# Designing a minibinder against a Corynebacterium transporter substrate-binding domain-containing protein

The surface covered by the binder had two neighbouring parts: a helical stretch mixing hydrophobic and charged side chains, and a long loop with exposed backbone groups. The target was a transporter substrate-binding domain-containing protein from Corynebacterium, and the sequence used may represent one domain of it.

Target sequence: MKLSPKRAVVAGSLSLATALGGCSALPKDADGSYERARGNTLVVGVSPHEPWTEVDPSTGEVTGSEARLVEGFADSIGAGVDWRVGPETELAQWMEDGDIDVAIGGLEADSPWTDQLALTRPYEKVEDDAGKTHKMVMGVGLGENKMLVELERYLSEEEH

Starting minibinder, 64 residues: DLEEEFEELLEKNSDKFLDSDGELNDAGIELYGLYRMIVQAAKFKDDKKYKKYKRMFKKFLEKQ

Predicted complex (target, then binder):
């Protein structure tokens, strides 16, 4: 756990919810994807990329390890998941346009979408058959800092 | 290196960026977001974005 705003805030197992009650003290910018999704719907852009994500072409069902993770995250904030399936280029565009809240699909820490996505810290490292390490991440909107922090907290807890 | 610097900054300024439970407060969340953008820019050797986000980070820090 090299990065820890308080040694364990992101990588640590914390069960405490944000308890700030002062609405006037909150930022008033468009940084509201977390609050809009909580208790409602998390819109997740997904690109097919086995084994991380898979989309059944006949039913539209989304499966895979990342699908399960983001469904767990959505459930943890009382949200349902609304999937939007497309290639990575569409995910980046949808995020820039504000059409999705989270982007998944085997994205790696060296993903080129830095103009459209804020990438999480790696939530998992996997080694392929050639011995190469892949650092897996997810994307949120640029400036969607609450979503970033809360998603990272969830992912950190699930890795252990 | 960036991670160590950020962690030290949070420790030295915990009254500004952490709540009583040790979680990032609203200001801490914003500062973290800017920090992540700096890290991302550094990883891709994007000097323009790195300077942009470092400036935004310093400006935000000064307002707290």
């Amino acid at each position: 756990m090299k990065l820890s705003p308080k040694r364990a805030v992101v990588a640590g197992s914390l069960s405490l919810a944000t308890a700030l009650g002062g609405c006037s003290a909150l930022p008033k910018d468009a940084d509201g994807s977390y609050e809009r999704a909580r208790g409602n719907t998390l819109v997740v852009g997904v690109s097919p990329h086995e084994p991380w994500t898979e989309v059944d072409p006949s039913t539209g069902e989304v499966t895979g390890s990342e699908a399960r993770l983001v469904e767990g995250f959505a459930d943890s904030i009382g949200a349902g998941v609304d999937w939007r399936v497309g290639p990575e280029t569409e995910l980046a565009q949808w995020m820039e346009d504000g059409d999705i809240d989270v982007a998944i699909g085997g994205l790696e820490a060296d993903s080129p979408w830095t103009d459209q996505l804020a990438l999480t810290r790696p939530y998992e490292k996997v080694e392929d058959d050639a011995g190469k390490t892949h650092k897996m991440v997810m994307g949120v909107g640029l400036g969607e800092n609450k979503m970033l922090v809360e998603l990272e907290r969830y992912l950190s807890e699930e890795e252990h | 290196d960036l991670e160590e610097e950020f962690e030290e900054l949070l420790e030295k300024n915990s009254d500004k960026f952490l709540d009583s439970d040790g979680e990032l407060n609203d200001a801490g969340i914003e500062l973290y977001g800017l920090y992540r953008m700096i890290v991302q820019a550094a990883k891709f050797k994007d000097d323009k974005k790195y300077k942009k986000y470092k400036r935004m980070f310093k400006k935000f820090l000064e307002k707290q």

All structures and effects on binding described here were inferred by computation, and none was measured.

The starting binder laid its second helix across this surface, with I29 and Y32 against the target's helical stretch, Q40 and F44 against the loop, and R36 reaching both. Each new design was made from the best one so far, called the parent, and compared with it.

## 1. Y32F

With Y32F, in the binder's second helix, predicted binding was far weaker. The tyrosine had rested against target L148, V149 and E152 and hydrogen bonded to E152. Phenylalanine keeps the ring but lacks the hydroxyl, which suggests that this bond mattered. The design could not be placed reliably on the target, so its contacts were unknown, and Y32 stayed.

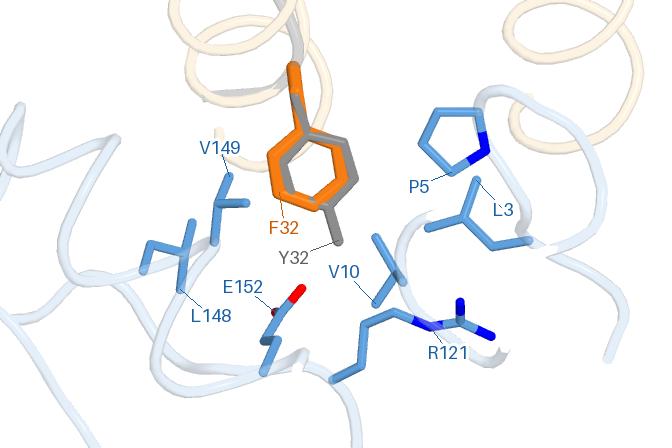
Y32F laid onto the parent's pose, with the old side chain gray, the new one orange and target residues, including L148, V149 and E152, blue. The close-ups each come from a single predicted structure, whose polar contacts are dashed; the text follows the consensus of the predictions, so the two can differ.

## 2. M37L

M37L, further along the same helix, ranked better. Methionine had contacted target L142, whereas leucine settled against target A118 in a shifted pose. Binder D46 gained a hydrogen bond to target T114, and binder K49 and M56 gained packing against target D115 and P27, respectively, although binder R36 lost its bond to the backbone of target L119. The shorter, branched side chain may have let the helix sit more favorably along the loop. This design became the parent.

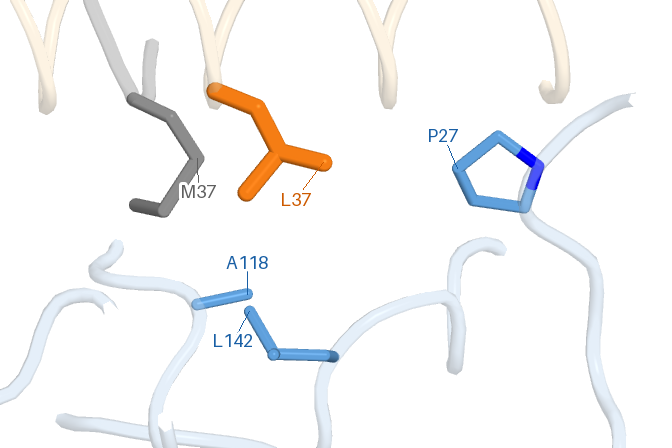
M37L with target P27, A118 and L142.

## 3. Q40M

The design carrying Q40M, also in the second helix, was predicted to bind far worse. Glutamine had hydrogen bonded to the backbone of target L117 and L119. Methionine lay against target T114 and L119 but had no amide to make those bonds, and binder L37 lost target A118 as the pose moved. Nonpolar contact was apparently a poor substitute for pairing with exposed backbone.

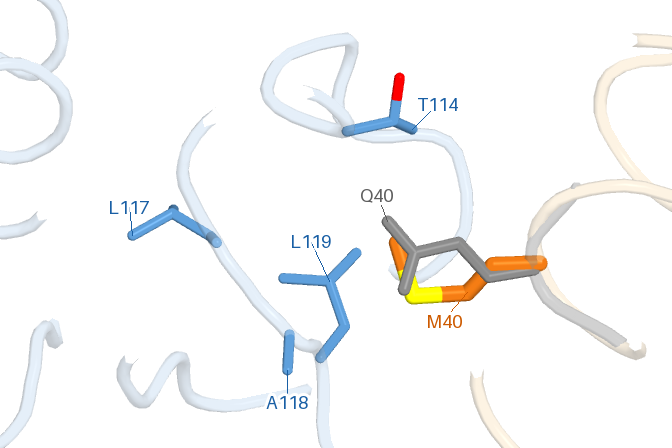
Q40M beside target T114, L117, A118 and L119, with the parent laid onto the new pose.

## 4. E23W and Y53F

Together, E23W in the loop before the second helix and Y53F in the third helix were inferior by the score. Tryptophan packed against target R153, where glutamate had formed a salt bridge. Binder Y53 had only grazed target T114, and phenylalanine made no lasting contact. Losing the charge pair is a plausible cause, but neither change was tested alone.

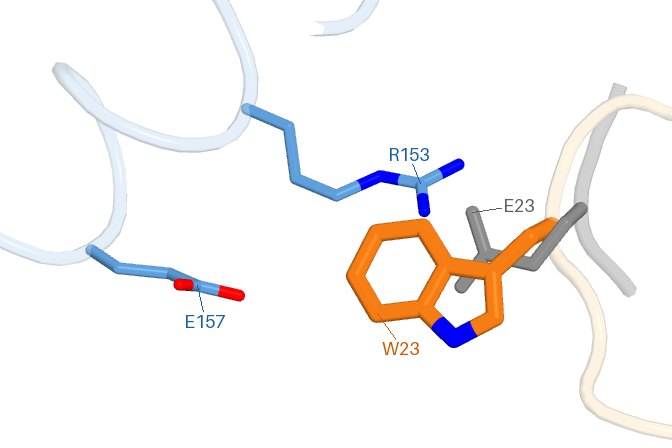
E23W with target R153 and E157.

## 5. L24V and I29V

Predicted binding was weaker after L24V in the binder's loop and I29V in its second helix. Position 24 brushed target V149 before and after, and V29 kept the isoleucine's partners, target N145, K146 and V149. These local contacts did not explain the result. The pose did shift, costing contacts with target P112, T114 and D115, so the smaller side chains may have altered how the whole helix sat.

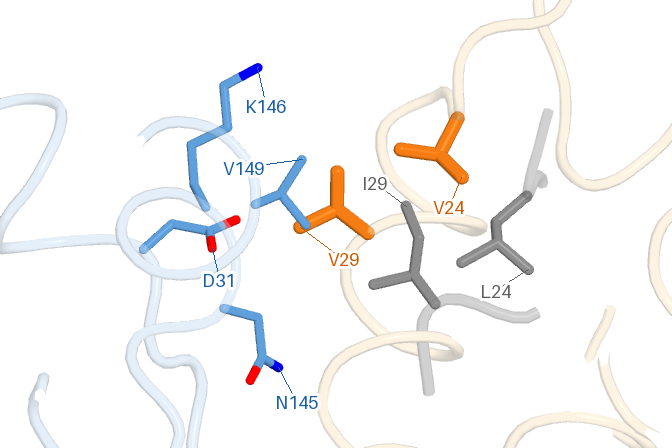
L24V and I29V with target D31, N145, K146 and V149.

## 6. E30Q and G33T

The pair E30Q and G33T, both in the second helix, ranked far worse. In the parent, E30 touched target L20 and lay near the like charge of target D29, while G33 was in light contact with target N145 and L148. Removing a repulsive charge might be expected to help, but threonine may have needed room that glycine did not. No dependable pose emerged, so the cause remained uncertain.

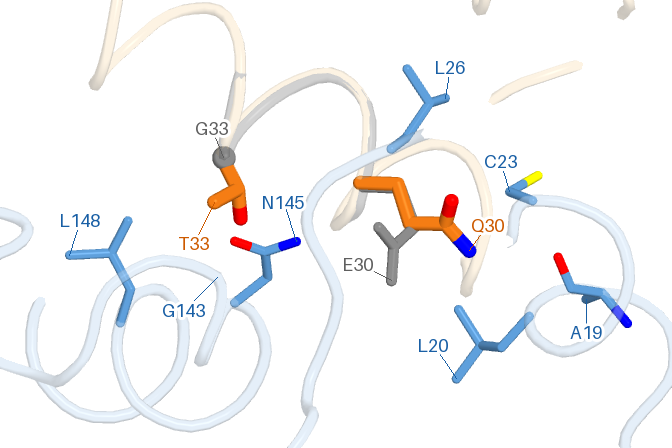
E30Q and G33T laid onto the parent's pose, near target residues including L20, N145 and L148.

## 7. M56K

M56K, in the third helix, was far inferior by the score. Methionine had packed against target L26 and P27, while lysine found no stable partner. The binder also moved, losing packing against target L119 and P112. A charged side chain is a poor match for a nonpolar patch, though the penalty may have depended on the wider rearrangement in this particular parent.

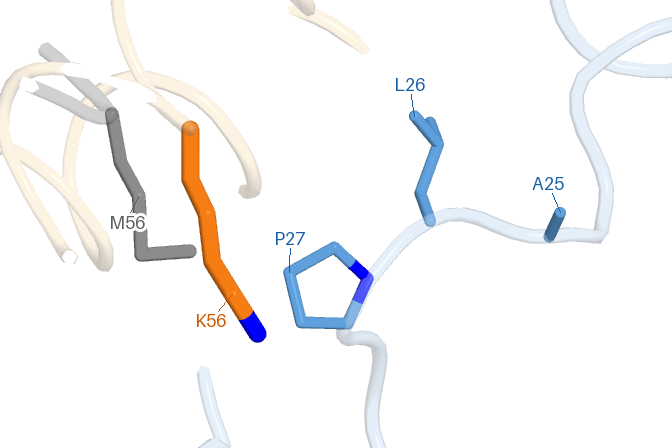
M56K with target A25, L26 and P27.

## 8. E30S and Q40N

With E30S and Q40N in its second helix, the binder was predicted to bind worse. Serine gave up the contact with target L20 and only skimmed target K28 and N145. Asparagine still touched target L119 but made neither of glutamine's backbone hydrogen bonds. Its amide, one carbon closer to the helix, probably fell short. That reading agrees with Q40M, although E30S may have contributed.

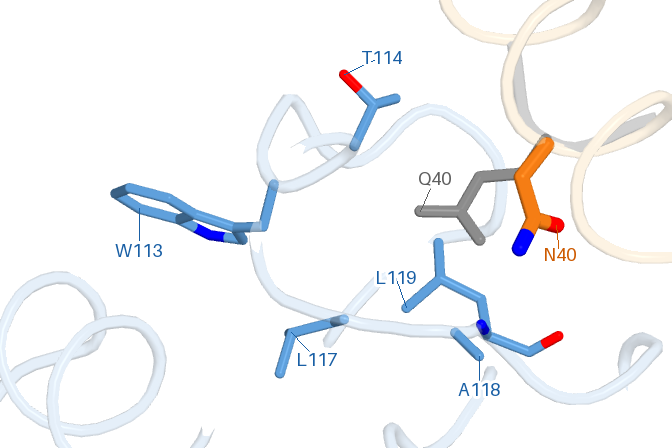
Q40N with target W113, T114, L117, A118 and L119.

## 9. K43E and M56Y

Combining K43E in the second helix with M56Y in the third made predicted binding stronger. Binder K43 had sat close to another positive charge, target K135. Glutamate turned that repulsion into a salt bridge and also packed against target A109. Tyrosine lay against target A25 and L26 and hydrogen bonded to the backbone of target S24. Both changes made chemical sense, and their shares of the gain were not separated. They joined M37L in the new parent.

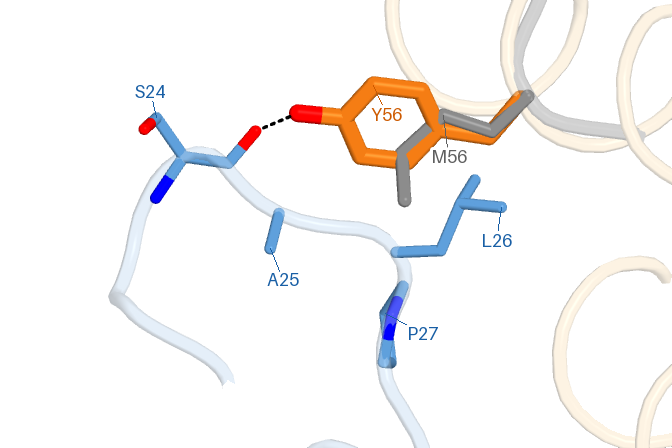
M56Y with target S24, A25, L26 and P27.

## 10. D46A

D46A, in the loop after the second helix, left predicted binding about the same. Alanine could not keep the aspartate's hydrogen bond to target T114, while a shift in pose brought binder L37 against target L26. The bond was either dispensable or offset by the new contact. The parent kept D46.

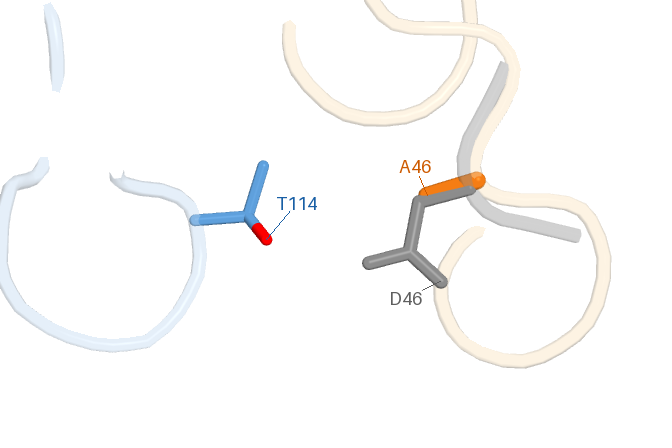
D46A with target T114.

## 11. I29A and L37V

The design with I29A and L37V, both in the second helix, ranked far worse. Isoleucine had packed against target N145, K146 and V149, but alanine scarcely reached N145 and V149. Valine lost the leucine's contact with target A118 and only brushed target L142. Shrinking two hydrophobic side chains probably left the helix poorly supported, and new backbone hydrogen bonds from binder R36 and K49 did not make up for it.

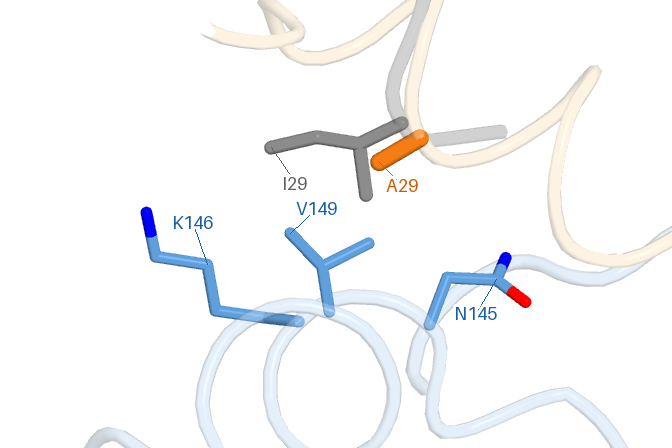
I29A with target N145, K146 and V149.

## 12. E23K and L37V

Pairing the loop change E23K with L37V gave a design inferior by the score. Lysine put a positive charge beside target R153 in place of a salt bridge, and valine again lost contact with target A118. Either could account for the decline. The larger drop in the previous design hinted that, alongside V37, I29A cost more than this charge reversal.

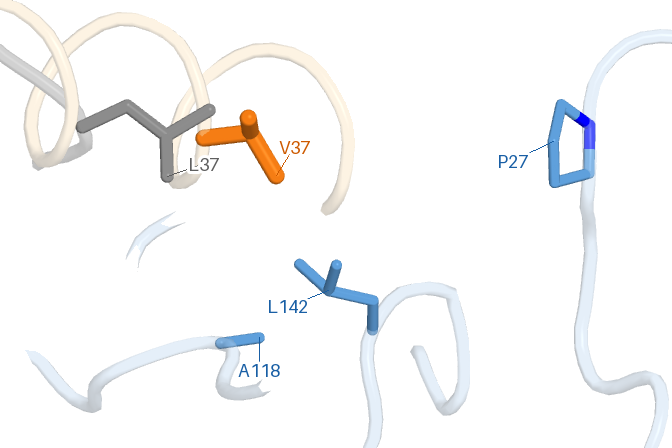
L37V with target P27, A118 and L142.

## 13. F44A and Y56K

F44A in the second helix and Y56K in the third together ranked about level with the parent. Phenylalanine had covered target D110, S111, P112 and T114, a stretch that alanine hardly touched. Lysine lost the tyrosine's contacts with target S24, A25 and L26. The contacts did not explain why so much could be removed at so little cost, especially after M56K in design 7. The effect of lysine here may depend on the surrounding sequence. Neither change was kept.

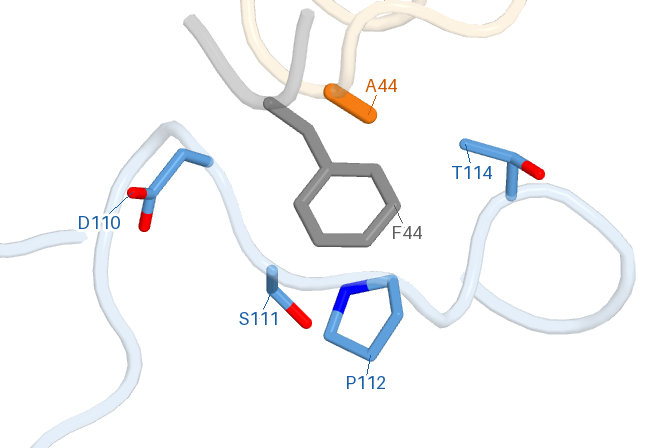
F44A with target D110, S111, P112 and T114.

## 14. E30S and L37D

The binder was predicted to bind worse with E30S and L37D in its second helix. E30 had rested against target K28 in this parent, whereas serine only grazed target N145. Aspartate at binder position 37 lost target A118 and found no consistent replacement. A short, charged side chain probably suited that nonpolar contact poorly, but E30S appeared in design 8 as well and could share the blame.

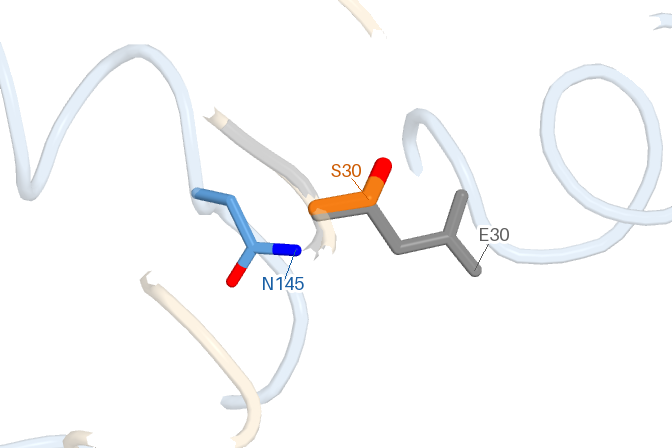
E30S beside target N145, with the parent laid onto the new pose.

## 15. D46M

Predicted binding was far weaker with the loop change D46M. Methionine packed against target T114 instead of hydrogen bonding to it, and binder E43 lost both its salt bridge with target K135 and its contact with target A109. Since alanine had been tolerated here, the missing hydrogen bond was an unlikely explanation. The longer side chain more probably disturbed the nearby interface.

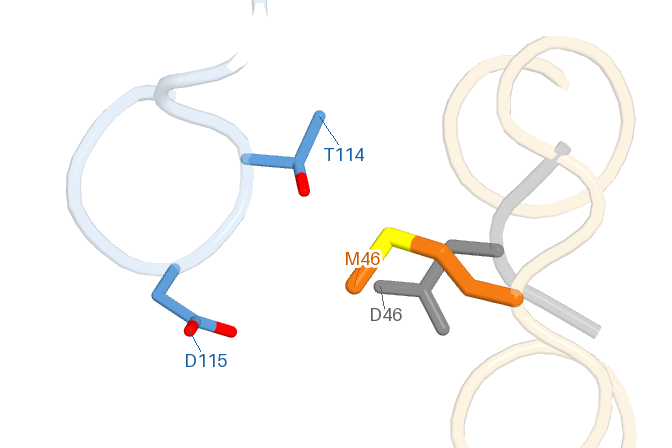
D46M with target T114 and D115.

## 16. F44N

F44N, in the second helix, was comparable to the parent by the score. Asparagine replaced the ring's broad packing with a hydrogen bond to the backbone of target S111, while still touching target T114. As in design 13, the aromatic ring appeared unnecessary on this largely polar stretch of loop. The parent was retained.

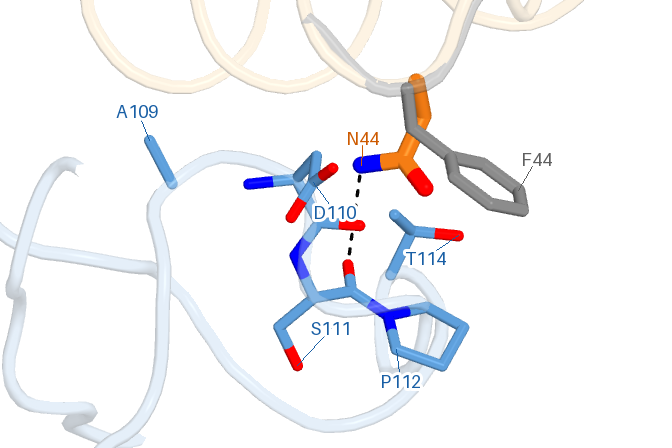
F44N beside target A109, D110, S111, P112 and T114, with the parent laid onto the new pose.

## 17. E23D

E23D, in the loop before the second helix, left predicted binding essentially unchanged. Aspartate preserved the salt bridge with target R153 despite being shorter, perhaps because a loop and a long arginine side chain can both adjust. The change was not carried forward.

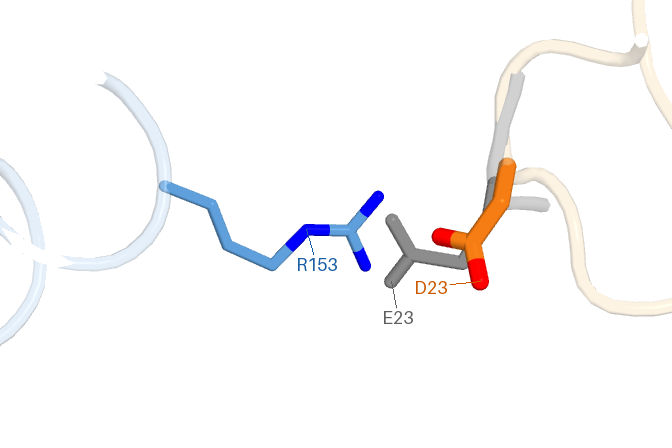
E23D with target R153.

## The resulting binder

The best design overall was design 9, carrying M37L, K43E and M56Y. It ranked far better than the starting binder, and its interface was predicted with confidence.

Final sequence: DLEEEFEELLEKNSDKFLDSDGELNDAGIELYGLYRLIVQAAEFKDDKKYKKYKRYFKKFLEKQ

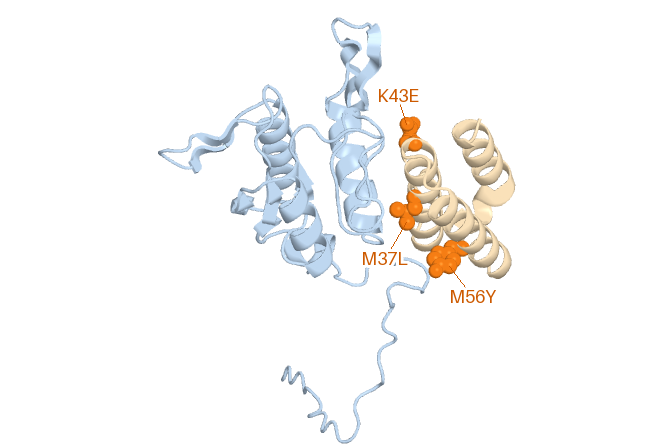
The whole final complex, with the target pale blue, the binder pale orange and the changed side chains L37, E43 and Y56 as orange spheres.

## What this target wants from a binder

The predictions favored a helix that joined hydrophobic packing to well-placed polar groups. The clearest evidence concerned binder Y32, hydrogen bonded to target E152, and binder Q40, whose amide reached the backbone of target L117 and L119. Leucine was preferred to methionine at binder position 37, against target A118. Paired changes also supported keeping isoleucine at position 29, against target N145, K146 and V149. Binder R36 linked the backbone of target T120 to target E152, but was never varied.

Around this core, the predictions were consistent with acidic side chains facing the target's positive charges: glutamate or aspartate at binder position 23 for target R153, and glutamate at position 43 for target K135. The gain with E43 came together with Y56, whose contacts later appeared dispensable in a paired change. Binder position 44 tolerated smaller side chains, and position 46 accepted alanine.

The predictions argued against removing the hydrogen-bonding groups at binder positions 32 and 40, or placing methionine at 46. Lysine at 56 was a risk that depended on context. On the less direct evidence of paired changes, they also disfavored smaller side chains at 29, valine or aspartate at 37, lysine or tryptophan at 23, and threonine in place of G33.